Designing an antibody Fv against a Bartonella TusA family protein

The target was a TusA family sulfurtransferase from Bartonella. The site spanned several strands, their neighbouring loops and one face of a helix.

Target sequence: MRRLLRRQANHKQRNRSGNYLVVEKSFIYDLCGLKCPLVLLKARKKRHLLPNNITLVILSDDPLAPLDIANYCQHNNYDFKKRLENHIHHLFIIPRQNT

Starting Fv: VH: EVQLVESGGGLVKPGGSLKLSCTASGFTFSTSSMSWVRQTPEKRLEWVAFITSSGSLTYYPDTVKGRFTISRDNAENTLYLQMSSLKSEDTAIYYCARNRAQVFEYWGLGTTLTVSS VL: DIQMTQSPSSLSASLGGRVTITCKASQDIDGEVAWYQHKPGKGPRLLIHYTSTLQPGIPSRFSGSGSGRDYSFSISNLEPEDVATYYCLQNSLGYSFGAGTKLELK

The predicted pose of the binder on its target:
Amino acid sequence: MRRLLRRQANHKQRNRSGNYLVVEKSFIYDLCGLKCPLVLLKARKKRHLLPNNITLVILSDDPLAPLDIANYCQHNNYDFKKRLENHIHHLFIIPRQNT
Amino acid sequence: EVQLVESGGGLVKPGGSLKLSCTASGFTFSTSSMSWVRQTPEKRLEWVAFITSSGSLTYYPDTVKGRFTISRDNAENTLYLQMSSLKSEDTAIYYCARNRAQVFEYWGLGTTLTVSS
Amino acid sequence: DIQMTQSPSSLSASLGGRVTITCKASQDIDGEVAWYQHKPGKGPRLLIHYTSTLQPGIPSRFSGSGSGRDYSFSISNLEPEDVATYYCLQNSLGYSFGAGTKLELK
């Protein structure tokens, strides 16, 4: 697993204002073309496989996916962020860090 | 009809650079994640780069990381692969591919890179 | 890395026959496997994704099955157009292809 996560290379993300964000480890899971509830089921299963220091980023063109993933994050105490870029939802499932 | 047409392949010496292009039609390019995948002379297939539809996220395997850069121009429906510090192991047919549901759904015909002294 | 061990490396079979190609993953990939056909001078063609789901336009004589680490791909009622090299792909964690299986007809 760790060797494959290194292939999910560090990347740069921008907030809405275009500011450079600190590079974080993430895993991109492209679920475009799939419909809920399958999007949620696959996202949940993949989240369980990933370490708690990895953000899971779901790509989806299903208009129901943002709601389903947001509810999943709420029930599982993950931070959630979303962006709509070129009609594709980018749904960030972010493990919370200890204080 | 989905079409992906790669170009820019050729013969390059070790340590050289080359930029590949891929033009796309028959689908909405600007909403599609894209990849480059190569076939070696030994007929092995290897993924080499991934880019999200907006270009905001890119990924590479360790074998090419730091040497290859994937980019896109959504206004021109064009995908690019900038390759530098080329090695003989980079000799391959390079394919442009459209990603969907985590697979390489459609592929171009390929363009050949030969890295040789 | 997840390694995909594909067998056999080559096959020879008769028209109308059936062949089976296998791929074994180095770890559980939860059905996230695809199968490709590749003919010289063309790009690879996606046949099957997620173990057994046929792409639109692909004949039902192509099939896939498996779970965990062990996956199979079969072609029934072989036709001359099936002469090609076939590859499995895991897409569970990154992307890894099998080494390929060259299919020829007798």
């Amino acid at each position: 697993m760790r060797r494959l996560l290194r292939r999910q290379a560090n990347h740069k993300q921008r907030n809405r204002s275009g500011n450079y964000l600190v590079v974080e480890k993430s895993f991109i899971y492209d679920l475009c073309g799939l419909k809920c509830p399958l999007v949620l089921l696959k996202a949940r299963k993949k989240r369980h496989l990933l370490p708690n220091n990895i953000t899971l980023v779901i790509l989806s063109d299903d208009p129901l996916a943002p709601l389903d993933i947001a509810n999943y994050c709420q029930h599982n105490n993950y931070d959630f962020k979303k962006r709509l870029e070129n009609h594709i939802h980018h749904l960030f499932i972010i493990p919370r860090q200890n204080t | 009809e989905v079409q992906l047409v790669e170009s820019g392949g050729g013969l390059v010496k070790p340590g050289g650079s080359l930029k590949l292009s891929c033009t796309a039609s028959g689908f909405t390019f600007s909403t599609s994640s894209m990849s480059w995948v190569r076939q070696t002379p030994e007929k092995r297939l290897e993924w080499v780069a991934f880019i999200t539809s907006s270009g905001s996220l890119t990924y590479y395997p360790d074998t090419v990381k730091g040497r290859f850069t994937i980019s896109r121009d959504n206004a021109e429906n064009t995908l690019y692969l900038q390759m530098s510090s080329l090695k003989s192991e980079d000799t391959a047919i390079y394919y442009c591919a459209r990603n969907r549901a985590q697979v390489f759904e459609y592929w171009g015909l390929g363009t050949t890179l030969t890295v040789s002294s | 890395d997840i390694q995909m061990t594909q067998s056999p490396s080559s096959l020879s079979a008769s028209l109308g026959g059936r062949v089976t190609i296998t791929c074994k993953a180095s770890q559980d990939i939860d059905g996230e496997v695809a199968w490709y056909q590749h003919k010289p001078g063309k790009g690879p063609r996606l046949l099957i994704h997620y173990t057994s789901t046929l792409q639109p336009g692909i004949p039902s004589r192509f099939s896939g099955s498996g779970s965990g680490r062990d996956y199979s791909f079969s072609i029934s009622n072989l036709e001359p157009e099936d002469v090609a090299t076939y590859y499995c792909l895991q897409n569970s964690l990154g992307y890894s292809f099998g080494a390929g299986t060259k299919l020829e007809l007798k």

Residues are numbered sequentially along each chain, without an antibody numbering scheme. All structures and binding effects here were predicted by a model, and none was measured.

Trial 1. Light-chain Y50H left predicted affinity about where it was, so the starting design stayed. Tyrosine and histidine alike only grazed target Lys42 from CDR-L2, suggesting little depended on which ring sat there.

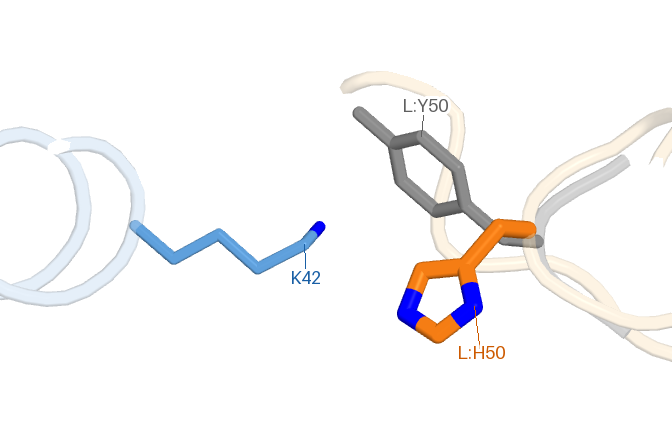
Light-chain Y50H beside target Lys42, with the old side chain gray, the new one orange and target residues blue. Each close-up shows one of several predicted models, with close polar atoms joined by dashes; the discussion ignores those that don't recur across predictions.

Trial 2. Heavy-chain R100L with A101I was expected to hurt and was dropped. In CDR-H3, Leu100 still packed against target Cys32 but could not replace arginine's salt bridge to Asp61. Ile101 kept contact with target Leu34 but lost the backbone hydrogen bond to Cys32. Target Asp30 also traded a bond from heavy-chain Gln102 for one from Ser33. The lost polar contacts probably mattered.

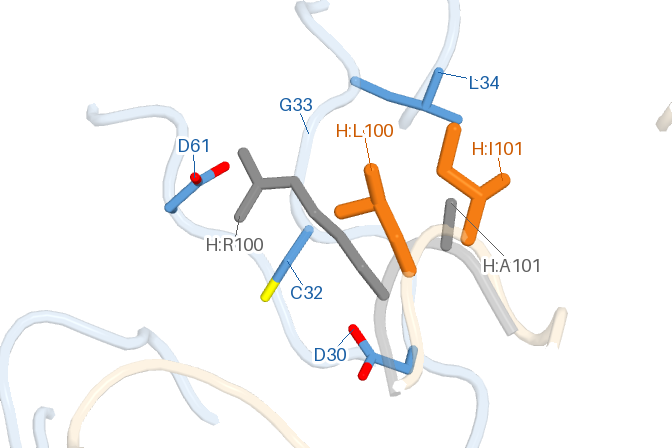
Heavy-chain R100L and A101I with target Asp30, Cys32, Leu34 and Asp61.

Trial 3. Heavy-chain A101M raised predicted affinity and became the best design so far. Like alanine, methionine bonded through its backbone to target Cys32 and packed against Leu34. No new contact explained the gain, though a longer, flexible side chain may have fitted that greasy loop more closely.

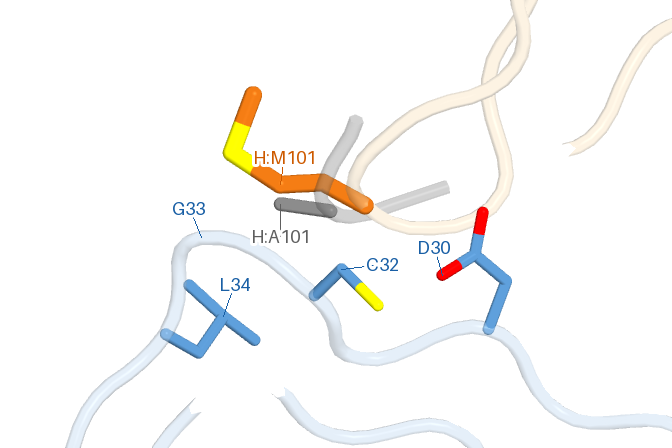
Heavy-chain A101M with target Cys32, Gly33 and Leu34.

Trial 4. With light-chain S92F and L93D in CDR-L3, predicted affinity was lower, and neither was kept. Phe92 reached target Leu49 and retained the backbone bond to Lys46, but lacked serine's side-chain bond to it. Position 93 left target Phe27 for Leu5 as the pose shifted. A carboxylate was plausibly a poor substitute for leucine against an aromatic ring.

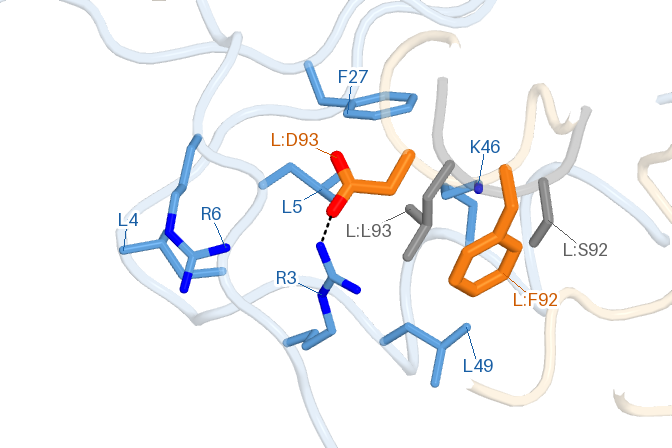
Light-chain S92F and L93D with target Leu5, Phe27, Lys46 and Leu49.

Trial 5. Heavy-chain S53A and T58I were expected to help, and both were carried forward. These CDR-H2 positions lay at the fringe: Ala53 brushed target Asn86, where serine had also brushed Glu85 and Ile88, and Ile58 came lightly against Ala9. The pose moved, but such faint contacts did not explain the gain.

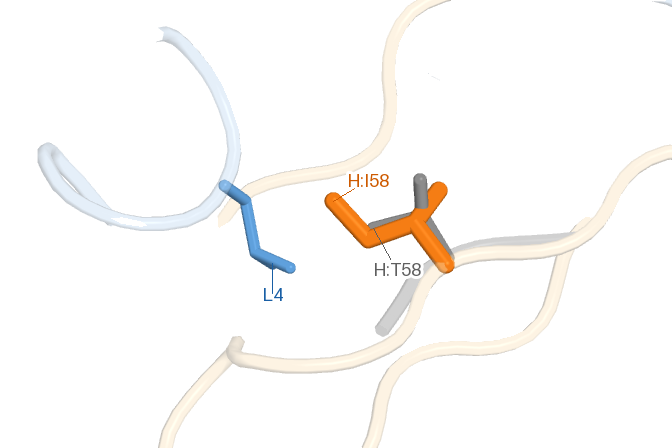
Heavy-chain T58I near target Leu4, with the old binder laid onto the new pose.

Trial 6. Heavy-chain S30L plus Q102Y lowered predicted affinity and was discarded. Leu30 in CDR-H1 kept its backbone bond to target Asn86 and added packing. Tyr102 lay against target Phe27 and Tyr29, but gave up glutamine's side-chain hydrogen bonds to the backbone of Ile28 and Asp30. The shifted pose gained heavy-chain contacts elsewhere, while light-chain Ser92 lost its side-chain bond to target Lys46. Packing apparently did not replace an amide matched to a strand edge.

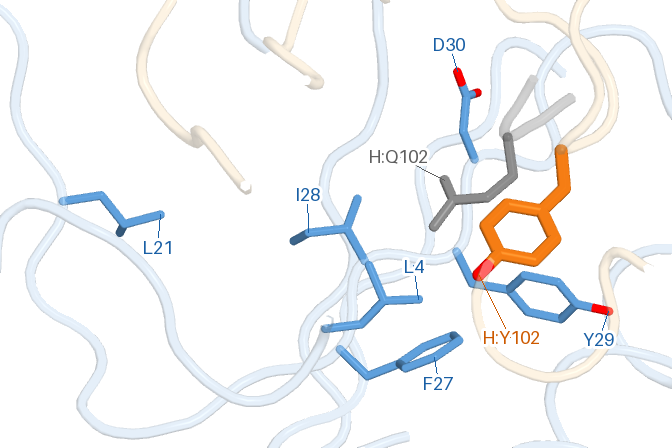
Heavy-chain Q102Y with target Phe27, Ile28, Tyr29 and Asp30.

Trial 7. Heavy-chain S30R and Y59H made no appreciable difference to predicted affinity and were not adopted. Arg30 made the same backbone bond to target Asn86, which needed no particular side chain, and His59 packed on target Ile28 as tyrosine had.

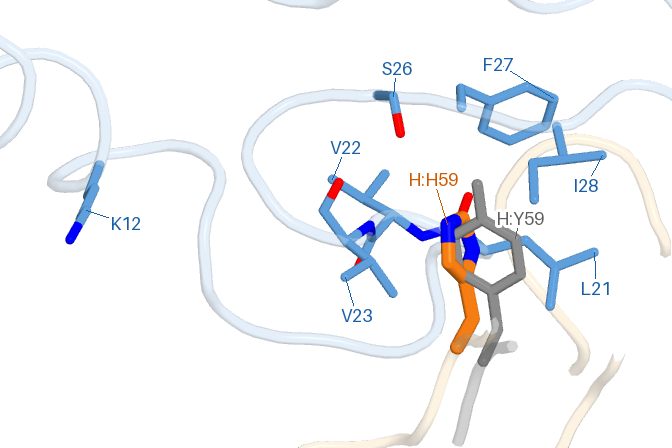
Heavy-chain Y59H with target Ser26, Phe27 and Ile28.

Trial 8. Light-chain E32V with G94I was expected to hurt badly and was rejected. The complex could not be modelled reliably, leaving only the old contacts as clues. Glu32 in CDR-L1 had hydrogen-bonded to target Tyr29 and formed a salt bridge with Lys46, neither possible for a valine side chain. Gly94 had skimmed target Phe27, where isoleucine might have crowded the loop.

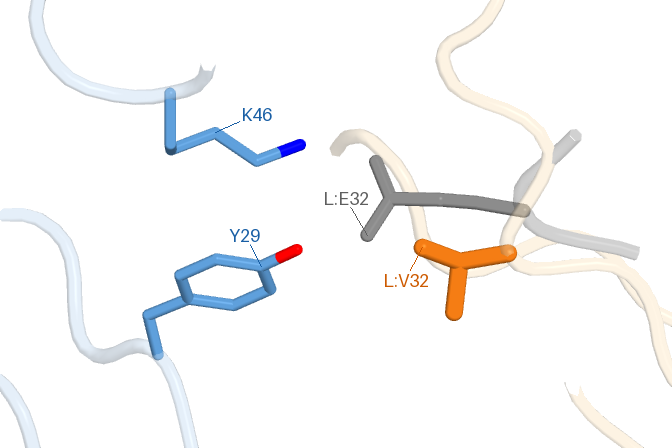
Light-chain E32V with target Tyr29 and Lys46, the variant laid onto the earlier design's pose.

Trial 9. Predicted affinity was higher with heavy-chain T52V and light-chain T51A, giving a new best design so far. Thr52 had only skirted target Ile28, Leu59 and His90, whereas the similarly shaped, nonpolar valine packed against Leu59. Light-chain position 51 had no stable contact either way. Valine seemed the likelier contributor, although the pair was not separated and the pose shifted.

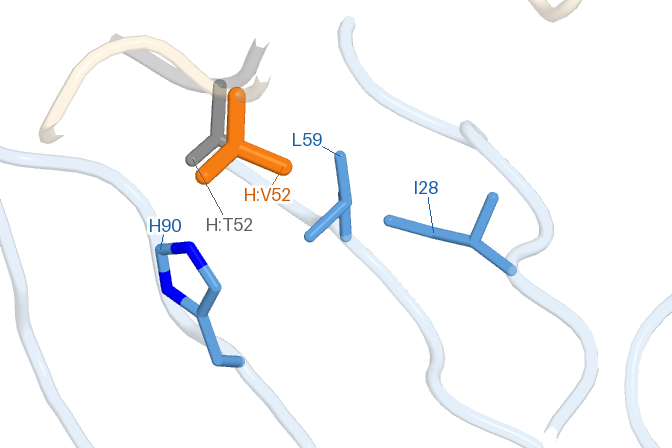
Heavy-chain T52V with target Ile28, Leu59 and His90.

Trial 10. Heavy-chain V52S and I58N sent predicted affinity much lower and were dropped. Ser52 lost the packing on target Leu59 and merely grazed His90, while position 58 made no lasting contact before or after. The pose moved, and the result fitted a preference for a nonpolar residue at 52.

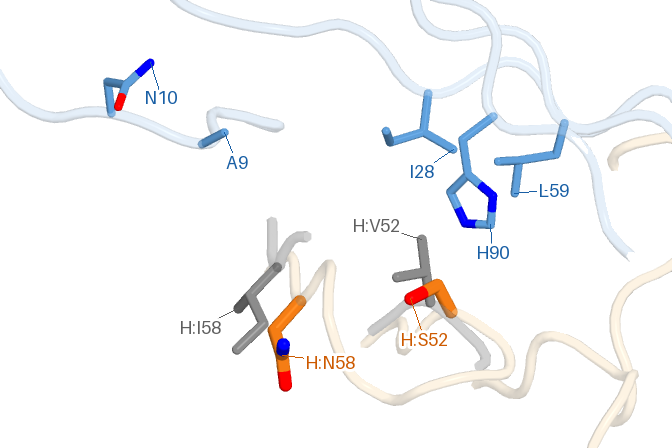
Heavy-chain V52S and I58N with target Ala9, Ile28, Leu59 and His90.

Trial 11. Heavy-chain E105Q was expected to be roughly neutral, so the best design so far stood. Neither side chain engaged the target from this CDR-H3 position. A shift in pose brought heavy-chain Trp47 and Tyr59 against the target's N-terminal stretch and took light-chain Tyr50 off target Leu34.

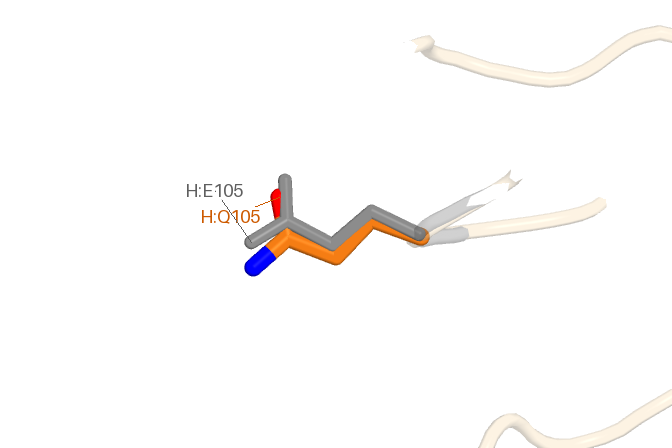
Heavy-chain E105Q, with no target residue near enough to draw.

Trial 12. Heavy-chain F50V together with S56N was expected to hurt a great deal and was set aside. Asn56 preserved serine's hydrogen bond to target Glu85, but Val50 no longer reached Ile28. Heavy-chain Leu57 moved onto that target residue in the altered pose, apparently without making up for the missing ring.

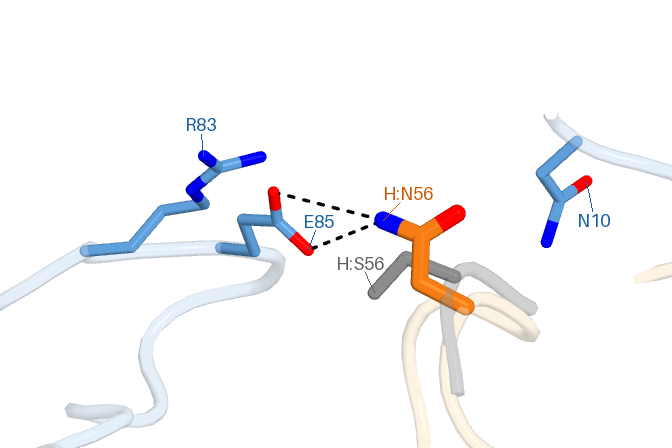
Heavy-chain S56N with target Arg83 and Glu85.

Trial 13. Heavy-chain E105Q with light-chain Y95W gave higher predicted affinity, and both were kept. Neither position held a stable target contact, but the pose shifted and heavy-chain Tyr59 gained a hydrogen bond to target Ser26. Since E105Q alone had changed little, the CDR-L3 tryptophan probably contributed indirectly, by itself or with Gln105.

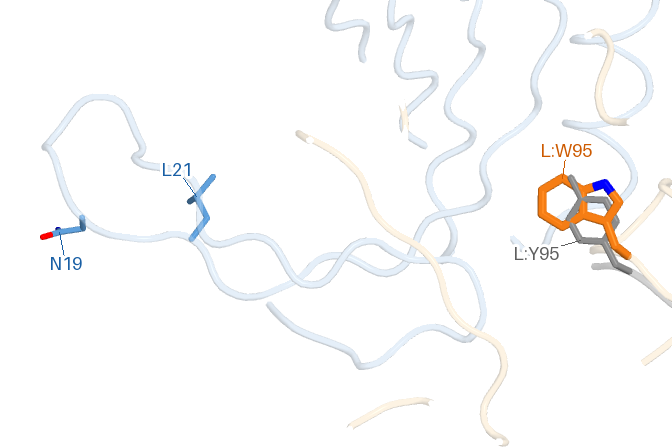
Light-chain Y95W near target Asn19 and Leu21.

Trial 14. Predicted affinity fell sharply with heavy-chain S54L and M101I, which were rejected. Leu54 still packed on target Glu85 but could not hydrogen-bond to it, and heavy-chain Ser56 lost its bond there too. Ile101 retained target Leu34 while losing Gly33 and, as in trial 2, the backbone bond to Cys32. Branching near the backbone may have suited position 101 poorly.

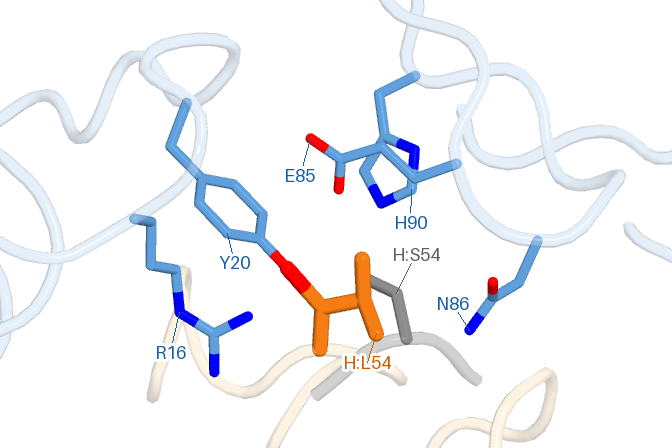
Heavy-chain S54L with target Glu85, Asn86 and His90.

Trial 15. Heavy-chain S30Q and Q102K were expected to hurt severely and went no further. No trustworthy pose emerged. Position 30 had accepted arginine in trial 7, so suspicion fell on Lys102, which could not both donate and accept hydrogen bonds along the target backbone as glutamine could.

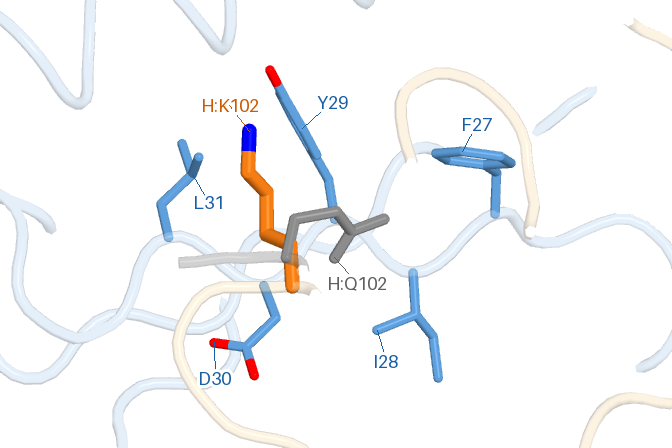
Heavy-chain Q102K with target Ile28, Tyr29 and Asp30.

Trial 16. For heavy-chain I58T with Q102H, predicted affinity was lower, and the pair was dropped. His102 kept the packing on target Tyr29 and the bonding to Asp30, but missed the Ile28 backbone. Thr58 lost isoleucine's faint contact with target Gln8 and Ala9. Histidine looked like only a partial stand-in for glutamine, though the reversion at 58 could also have counted.

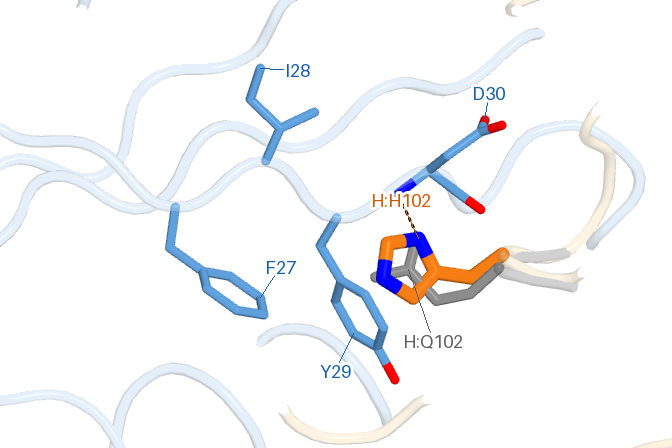
Heavy-chain Q102H with target Ile28, Tyr29 and Asp30.

Trial 17. Heavy-chain S33Y and S54G produced much lower predicted affinity and were not kept. Tyr33 in CDR-H1 gained packing on target Leu59 and a hydrogen bond to His90, but the pose shifted, parting heavy-chain Val52 from target Leu59 and heavy-chain Ser30 from target Asn86. Gly54 had no hydroxyl for target Glu85. The new ring seemingly displaced existing contacts.

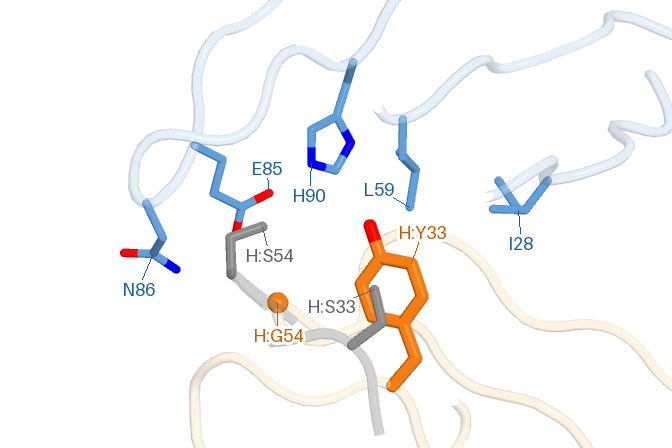
Heavy-chain S33Y and S54G with target Leu59, Glu85, Asn86 and His90.

Trial 18. Heavy-chain F50A was expected to hurt and was discarded. Alanine lost the packing on target Ile28, heavy-chain Leu57 again moved in, and heavy-chain Tyr59 lost its bond to target Ser26. As a lone mutation, it supported the inference from trial 12 that the phenylalanine mattered.

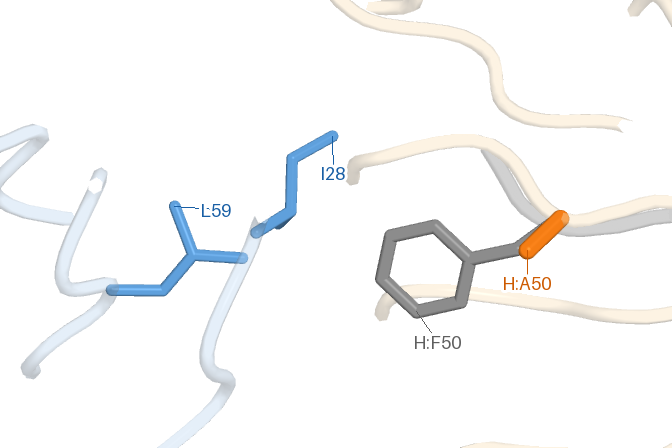
Heavy-chain F50A with target Ile28 and Leu59.

The best design overall came from trial 13, carrying heavy-chain T52V, S53A, T58I, A101M and E105Q, and light-chain T51A and Y95W. Its predicted affinity was much higher than at the start, and its interface was modelled with confidence.

Final Fv: VH: EVQLVESGGGLVKPGGSLKLSCTASGFTFSTSSMSWVRQTPEKRLEWVAFIVASGSLIYYPDTVKGRFTISRDNAENTLYLQMSSLKSEDTAIYYCARNRMQVFQYWGLGTTLTVSS VL: DIQMTQSPSSLSASLGGRVTITCKASQDIDGEVAWYQHKPGKGPRLLIHYASTLQPGIPSRFSGSGSGRDYSFSISNLEPEDVATYYCLQNSLGWSFGAGTKLELK

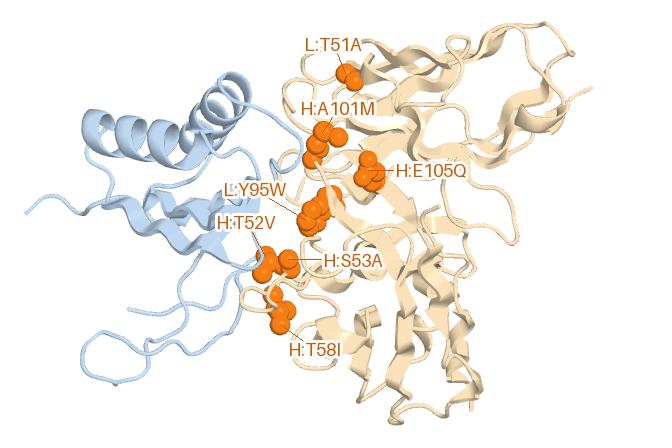
The final complex, with the target pale blue, the binder pale orange and side chains that differ from the start as orange spheres.

The predictions favored a heavy chain with glutamine at 102 along the target's Ile28 and Asp30 backbone, methionine at 101 against the Cys32 to Leu34 loop, and arginine at 100 opposite Asp61. They also favored phenylalanine at 50 and valine at 52 on target Ile28 and Leu59, with small hydrogen-bond donors at 54 and 56 for Glu85. On the light chain, the preferred design placed Asp30 and Glu32 opposite target Lys45 and Lys46, Ser92 on Lys46 and Leu93 on Phe27, with tryptophan behind at 95.

The changes to avoid, by these predictions, were shrinking heavy-chain Phe50, replacing Gln102, putting isoleucine at 101, and trading polar pairings for hydrophobic bulk. Apart from Phe50 and Met101, these preferences rested on paired mutations or contacts alone, so they were less certain.